A tryptophan closed the target's chain, at the edge of a site that ran from a hydrophobic helix face to a cluster of acidic residues. The target was a co-chaperone DjlA N-terminal domain-containing protein from Streptomyces, and its partner was a helical minibinder of 76 residues.

The target sequence: MRLGRGAGDRHPGPGEPGPEPHSHLRRGRMITTGETLITTSDIDDLVGRVRLGAGDTRELEAARDALFAGGLTPAEAQRIRQRLMVTALRHGGDLLAKVLGRLTPRETAMVRRYAHRLANYLDTQDIWAAQPVMLTLMRFGIPYDEAESIAVAILFQVW

The starting binder: METFEEIGRRRLAELRAAAGSSRRHRLRIVVDAYDEFVELFQRVAREEGEREAAEGMAEAKRYLSEMMELVPRLDQ

The two are predicted to dock like this:
């Protein structure tokens, strides 16, 4: 089956004259934020936290090894990052701190208050999309604007 | 369906044009971009294979990172 290319922005963009002498832009600044990457240190921190609670760390250690050995499909890597985020919501740590670092103090307090319920919801989902997560946060009683901020912060980290 | 680049460029332009609007409006643009990228990623993975999807995922992350940095800057 062939790639269904994007939705075909063949619409003549009204303000986009589609110039593309932009091979030189491939040298442009790479936009990366260390806050968006899950590192081995983040996972080792989670391992320590689960171990302190007498939990089984085997799955986390295997996830760390698989994620950084290479060879995973994008879908497999994403599923691992999702499981790590669920664990971080339940146990806290450096990975959760990366999410909270993008949030206001009020939003941080809401995440901490509802972290376990949010983890339980996310653990049931194969596809993590922003609108369903946001609506679930609103169902917990979180206002719309905060729910959007929180959903984006979490989802950006696992993508 | 738009490509990852077409989505990214369109949503970045939309976000920049929303300078002076509320933070809520600007965050909504990011939410919509995220969900468009998720849908496209799933379609590309299904139809083209994992290598093509991985390239698109990396590109989408770069656009989303730029958008997230712009949200607070456009307050000013």
């Amino acid at each position: 089956m062939r790639l269904g290319r994007g939705a075909g922005d063949r619409h003549p963009g009204p303000g986009e004259p589609g110039p593309e002498p932009h091979s030189h832009l491939r040298r442009g600044r790479m936009i990366t934020t260390g806050e968006t990457l899950i590192t081995t240190s983040d996972i080792d921190d989670l391992v320590g936290r689960v171990r302190l609670g007498a939990g089984d760390t085997r799955e986390l250690e295997a996830a760390r090894d698989a994620l950084f050995a290479g060879g995973l499909t994008p879908a497999e890597a994403q599923r691992i990052r999702q499981r790590l985020m669920v664990t971080a919501l339940r146990h806290g740590g450096d990975l959760l701190a990366k999410v909270l670092g993008r949030l206001t103090p009020r939003e941080t307090a809401m995440v901490r208050r509802y972290a376990h319920r949010l983890a339980n919801y996310l653990d049931t989902q194969d596809i993590w999309a922003a609108q369903p997560v946001m609506l679930t946060l609103m169902r917990f009683g979180i206002p719309y604007d905060e729910a959007e901020s929180i959903a984006v912060a979490i989802l950006f980290q696992v993508w | 369906m738009e490509t990852f680049e077409e989505i990214g460029r369109r949503r970045l332009a939309e976000l920049r044009a929303a300078a002076g609007s509320s933070r809520r409006h600007r965050l909504r643009i990011v939410v919509d971009a995220y969900d468009e990228f998720v849908e496209l990623f799933q379609r590309v993975a299904r139809e083209e294979g994992e290598r093509e999807a991985a390239e698109g995922m990396a590109e989408a992350k770069r656009y989303l990172s730029e958008m997230m940095e712009l949200v607070p800057r456009l307050d000013q």

Every interface here was generated by a model, and every effect on binding was predicted from those structures, with nothing measured.

We began on the binder's second helix with Asp35Pro. The aspartate lay against target Ala129 and Ala130 and hydrogen-bonded to the backbone of Ala130 and Gln131. The predicted effect was strongly negative, and no reliable binding mode emerged. Proline cannot make those bonds, and it probably distorted the helix too.

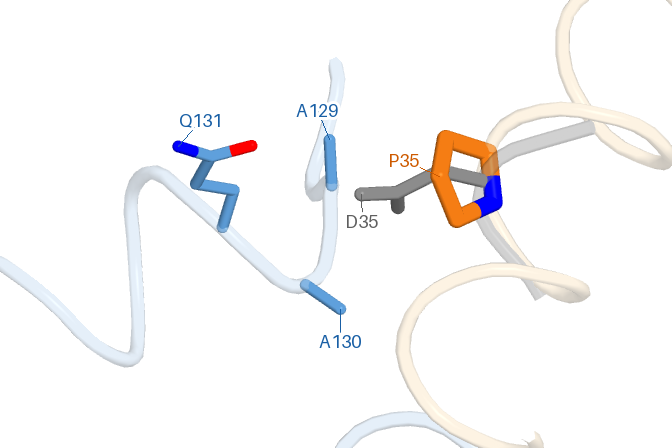
Asp35Pro overlaid near target Ala129, Ala130 and Gln131, with the old side chain gray, the new one orange and target residues blue. Throughout, dashed lines are the polar contacts of just the one model drawn; the text goes by what most predictions agree on, which may be fewer bonds.

Next came Phe41Tyr, where the binder's ring rested on target Pro74 and Trp159. This swap had a positive predicted effect and gave us the current lead. The tyrosine stayed on Trp159 as the binder shifted, and binder Lys61 gained a hydrogen bond to the backbone of target Phe156. The benefit may have come from that reseating.

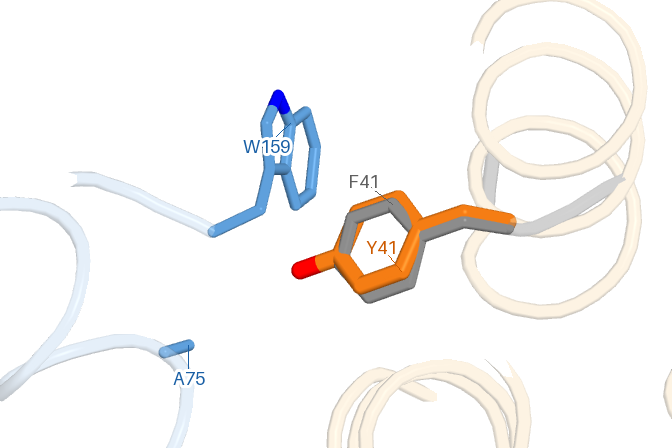
Phe41Tyr beside target Ala75 and Trp159.

The third step paired Tyr41Lys with Glu50Leu, replacing the ring on target Trp159 and a third-helix glutamate that grazed target Ala75. Together they were sharply negative in the prediction. The binder could not be placed with confidence, perhaps for want of the aromatic contact, though either swap could have been responsible.

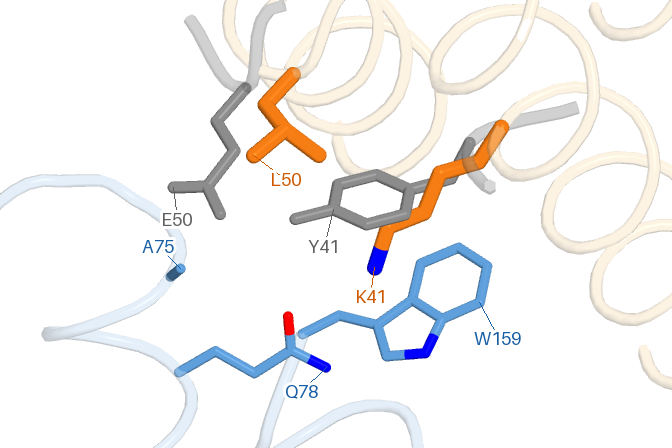
Tyr41Lys and Glu50Leu with target Ala75, Gln78 and Trp159.

Arg51Glu reversed a charge on the binder's third helix, at a residue with no lasting target contact. The predicted effect was about neutral, so the swap was not kept. The glutamate reached target Thr73, a touch that apparently added little.

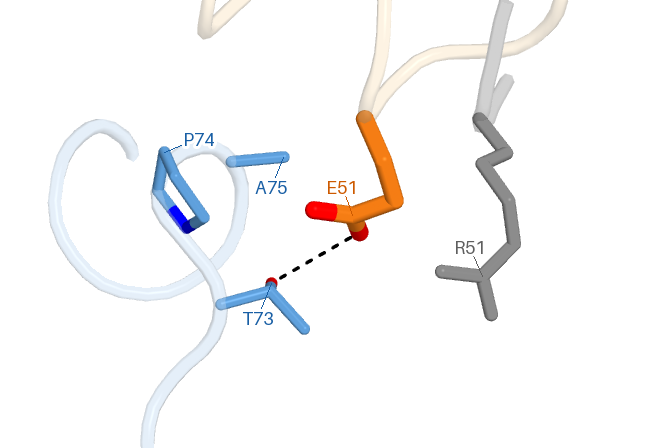
Arg51Glu near target Thr73, Pro74 and Ala75.

Back on the second helix, Tyr34Pro replaced a side chain that leaned on target Leu155 and hydrogen-bonded to the backbone of Phe156. The prediction came out heavily negative, with no dependable complex. Proline lacks the amide hydrogen a helix needs, so backbone damage was a plausible cause.

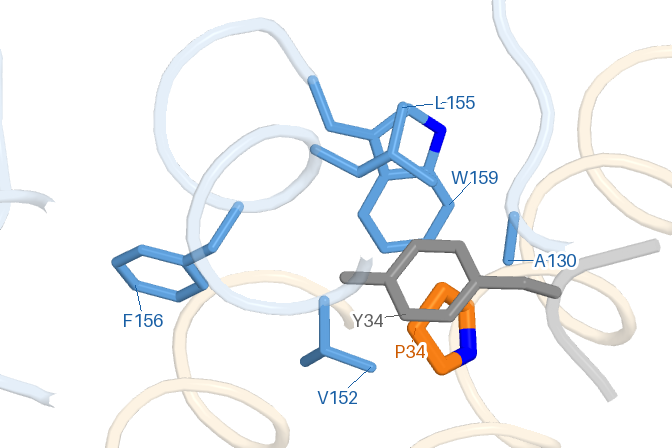
Tyr34Pro among target Val152, Leu155, Phe156 and Trp159.

Arg28Leu and Asp35Gly then came together on that helix. The arginine hydrogen-bonded to target Gln131 and Tyr144, while the aspartate held the backbone of Ala130 and Gln131. A large negative effect was predicted, and the binder found no convincing position. Both swaps removed hydrogen-bonding groups, which likely undid a polar anchor.

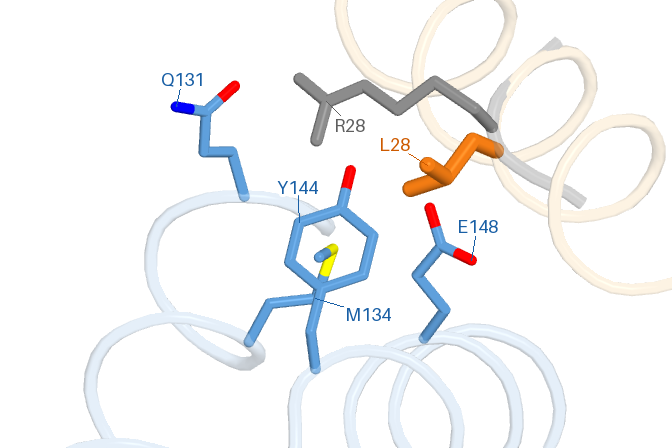
Arg28Leu overlaid near target Gln131, Met134, Tyr144 and Glu148.

The seventh step combined Val31Tyr with Glu69Gln. The binder's valine sat against target Ala130 and Glu148, and its third-helix glutamate had no regular partner on the target. Their predicted effect was strongly negative. No trustworthy structure remained to inspect, so crowding by the larger tyrosine was only a guess.

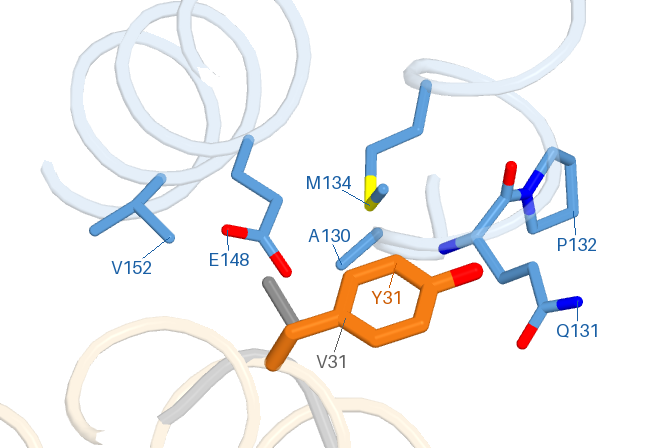
Val31Tyr overlaid among target Ala130, Gln131, Glu148 and Val152.

Tyr34His and Ser65Arg approached target Phe156 from two helices. The tyrosine bonded to its backbone and touched Leu155, and the serine rested against Phe156. For this pair, the predicted effect was negative by a wide margin. Yet the histidine met target Ala130, Leu155 and Trp159, the arginine stayed on Phe156, and binder Val31 picked up target Gln131. The missing hydrogen bond or the arginine's bulk may have mattered in this setting.

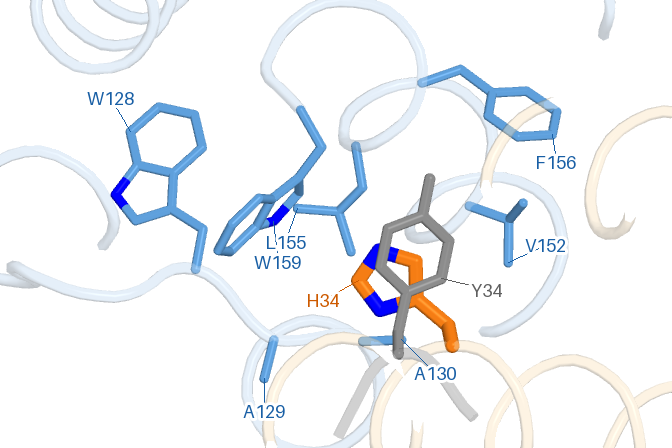
Tyr34His with target Ala130, Leu155, Phe156 and Trp159.

Tyr34Ala changed that same tyrosine alone, again at its seat on target Leu155 and Phe156. The prediction was deeply negative. Alanine only brushed target Ala130, Leu155 and Trp159, and binder Met68 lost contact with target Phe156. In this version of the binder, nothing seemed to make up for the vacated space.

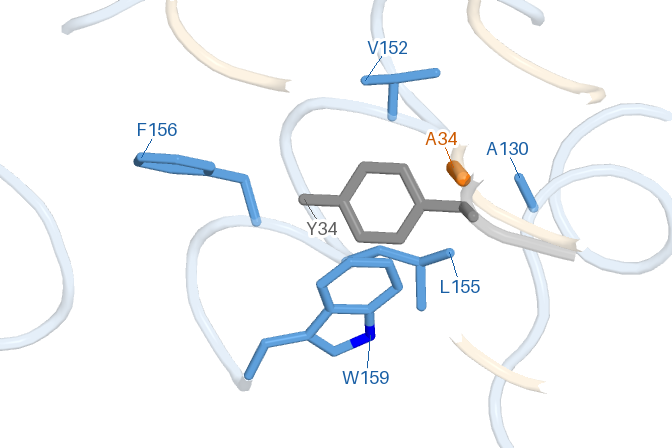
Tyr34Ala facing target Ala130, Leu155, Phe156 and Trp159.

Leu27Met altered a residue early in the second helix that lay across target Glu148 and Ser149. Here the predicted effect was positive, and Met27 joined Tyr41 in the current lead. Methionine kept only the Glu148 contact, while the distant binder Glu50 settled against target Ala75. A flexible, unbranched chain may have eased the fit, but the contacts offered no clear explanation.

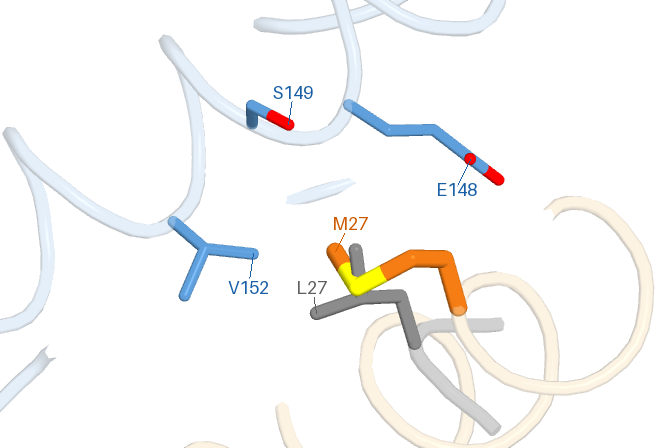
Leu27Met against target Glu148, Ser149 and Val152.

We then came to Val31Trp with Asp35Val. The original valine touched target Glu148, and the aspartate still gripped the backbone of Ala130 and Gln131. The pair carried a large negative predicted effect. Tryptophan spread over target Ala130, Met134, Glu148, Ala151 and Val152, but Val35 held nothing steadily. The binder moved, gaining some packing while losing, among other contacts, the bond from its Tyr34 to target Phe156. Extra contact apparently could not repay the lost hydrogen bonds.

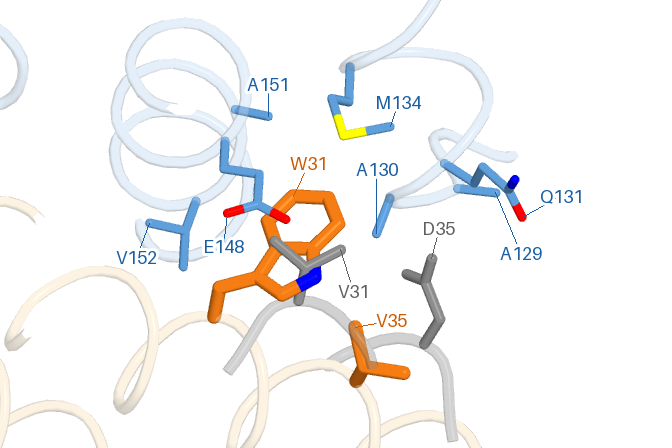
Val31Trp and Asp35Val with target Ala130, Gln131, Met134 and Glu148.

Lys61Leu replaced a third-helix lysine that lay along target Phe156 and Trp159 and hydrogen-bonded to the backbone of both. Its predicted effect was severely negative. Leucine retained only the packing on Trp159. Lysine probably suited this spot by offering both a hydrocarbon stem for the rings and a charged tip for backbone oxygens at the chain's end.

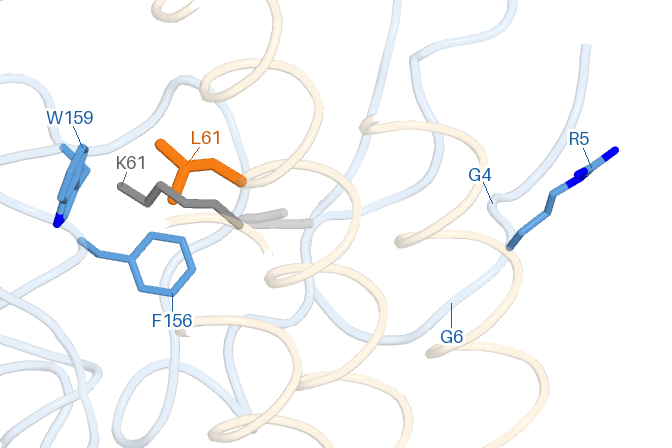
Lys61Leu beside target Phe156 and Trp159.

Leu64Ile and Arg73Glu changed the third helix and the loop after it, where neither old residue consistently touched the target. The prediction was positive, and both swaps entered the current lead. Isoleucine met target Phe156, and glutamate skimmed Arg102 and Thr104. As the pose shifted, binder Arg23 gained a hydrogen bond to target Ser149, and binder Leu74 reached target Asp145 and Glu146. New packing or a friendlier charge near Arg102 could each have helped.

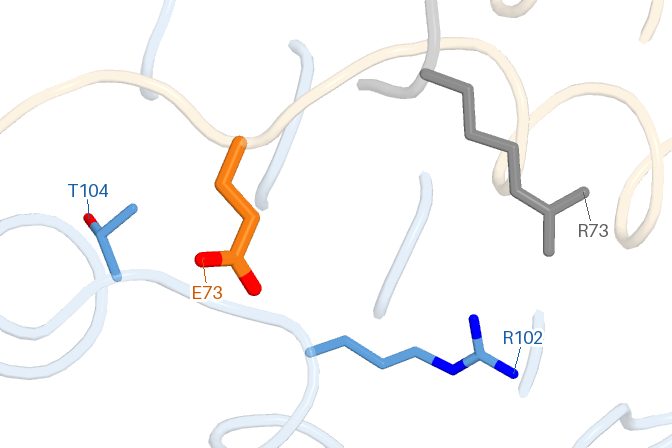
Arg73Glu near target Arg102 and Thr104.

The following step joined Val38Lys to Lys61Gln. Both old residues pressed on target Trp159, and the lysine also supplied its backbone bonds and its contact with Phe156. A strongly negative effect was predicted, without any secure placement of the binder. A charge in the valine's hydrophobic seat, a shorter neutral chain at 61, or both may have been the cause.

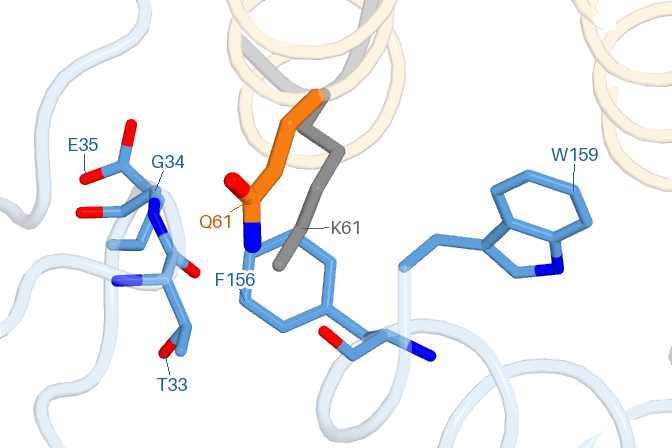
Lys61Gln overlaid near target Gly34, Glu35, Phe156 and Trp159.

Tyr34Ala was then tried alongside Ile64Leu. The tyrosine by now touched target Val152, Leu155, Phe156 and Trp159 and bonded to the backbone of the middle two, while the isoleucine touched Phe156. The predicted effect was positive, making this the current lead. In a shifted pose, alanine met Trp159 and leucine spanned Val152, Phe156 and Trp159. Binder Phe37 moved onto the tryptophan as Tyr41 left it.

This design differed from the earlier Tyr34Ala variant only by Met27 and Glu73. The value of a small residue at 34 therefore seemed to depend on how the rest of the binder could settle around it.

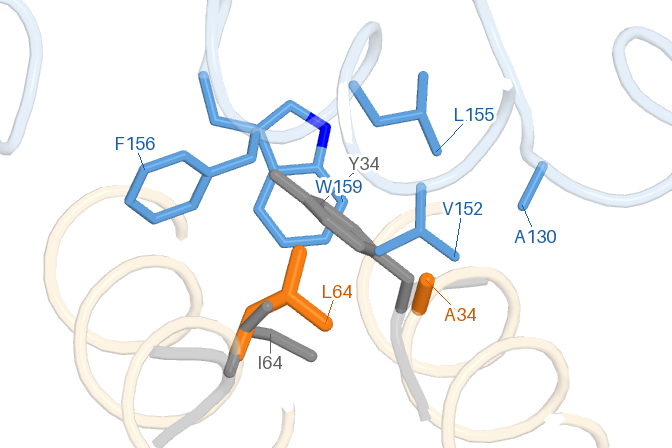
Tyr34Ala and Ile64Leu among target Val152, Leu155, Phe156 and Trp159.

Arg24Asp and Ser65Asp put an acid on each binding helix. The arginine had touched target Tyr144 and formed a salt bridge with Asp145, and the serine had touched Phe156 and hydrogen-bonded to target Glu35. The prediction turned sharply negative, leaving no credible pose. Each aspartate replaced the partner of a target acid, so repulsion was a likely reason.

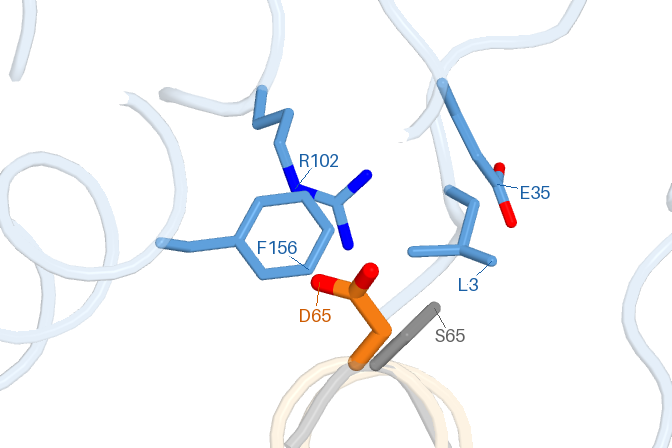
Ser65Asp overlaid near target Glu35, Arg102 and Phe156.

Met27Arg came with Glu73Arg, at binder residues resting on target Glu148 and Thr104, respectively. The predicted effect was large and negative. Arg27 bonded to the backbone of target Asp145, but Arg73 found no stable partner. The binder shifted, and its Arg23 and Arg28 lost their bonds to target Ser149 and Gln131, which may have outweighed the gain.

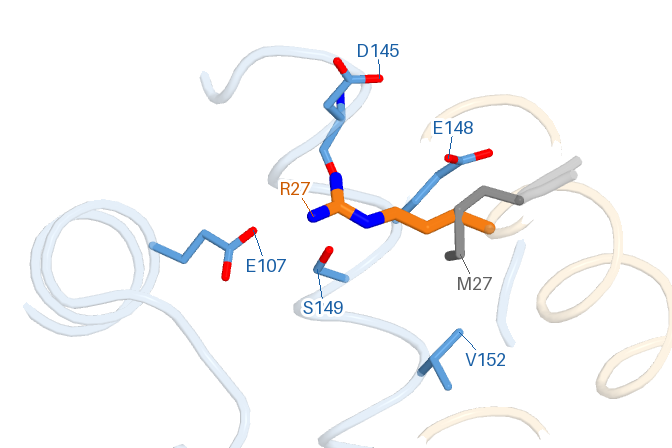
Met27Arg with target Glu107, Asp145, Glu148 and Ser149.

The best design overall was thus the one from the fifteenth step, carrying Leu27Met, Tyr34Ala, Phe41Tyr and Arg73Glu. Its interface was confidently modelled, and its predicted binding ranked far above the start.

Its sequence: METFEEIGRRRLAELRAAAGSSRRHRMRIVVDAADEFVELYQRVAREEGEREAAEGMAEAKRYLSEMMELVPELDQ

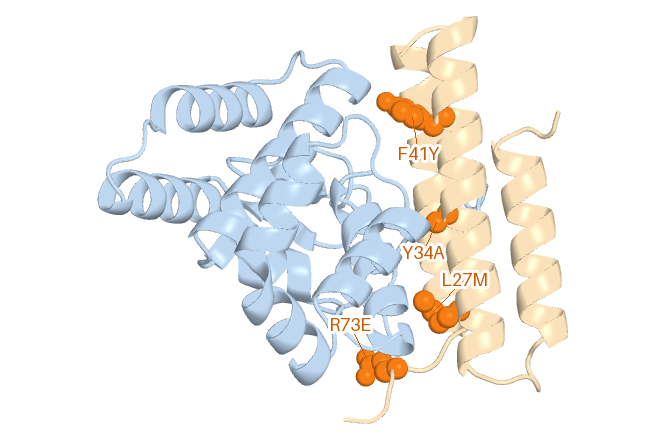
The whole final complex, with the target pale blue, the binder pale orange and side chains that differ from the start as orange spheres.

So what did this target want? The predictions favored hydrophobic cover for target Val152, Phe156 and Trp159, supplied chiefly by binder positions 30, 34, 37, 38, 57, 64 and 68. They also favored polar side chains that held the target's backbone, above all the binder's Lys61 and probably its Asp35. Toward the acidic end, the preferred binder kept arginines at 24 and 28, methionine at 27 and a compact valine at 31. Elsewhere, its Tyr41 bonded to target Gln78, its Ser65 bonded to target Glu35, and its Glu73 rested on target Thr104.

The predictions argued against proline in the second helix and against giving up the lysine at 61. Less directly, since the swaps came in pairs, they disfavored bulky rings at 31, lysine at 38 or 41, and acids facing the target's acids. At position 34 they favored tyrosine in one setting and alanine in another, so that choice had to be judged along with the rest of the binder.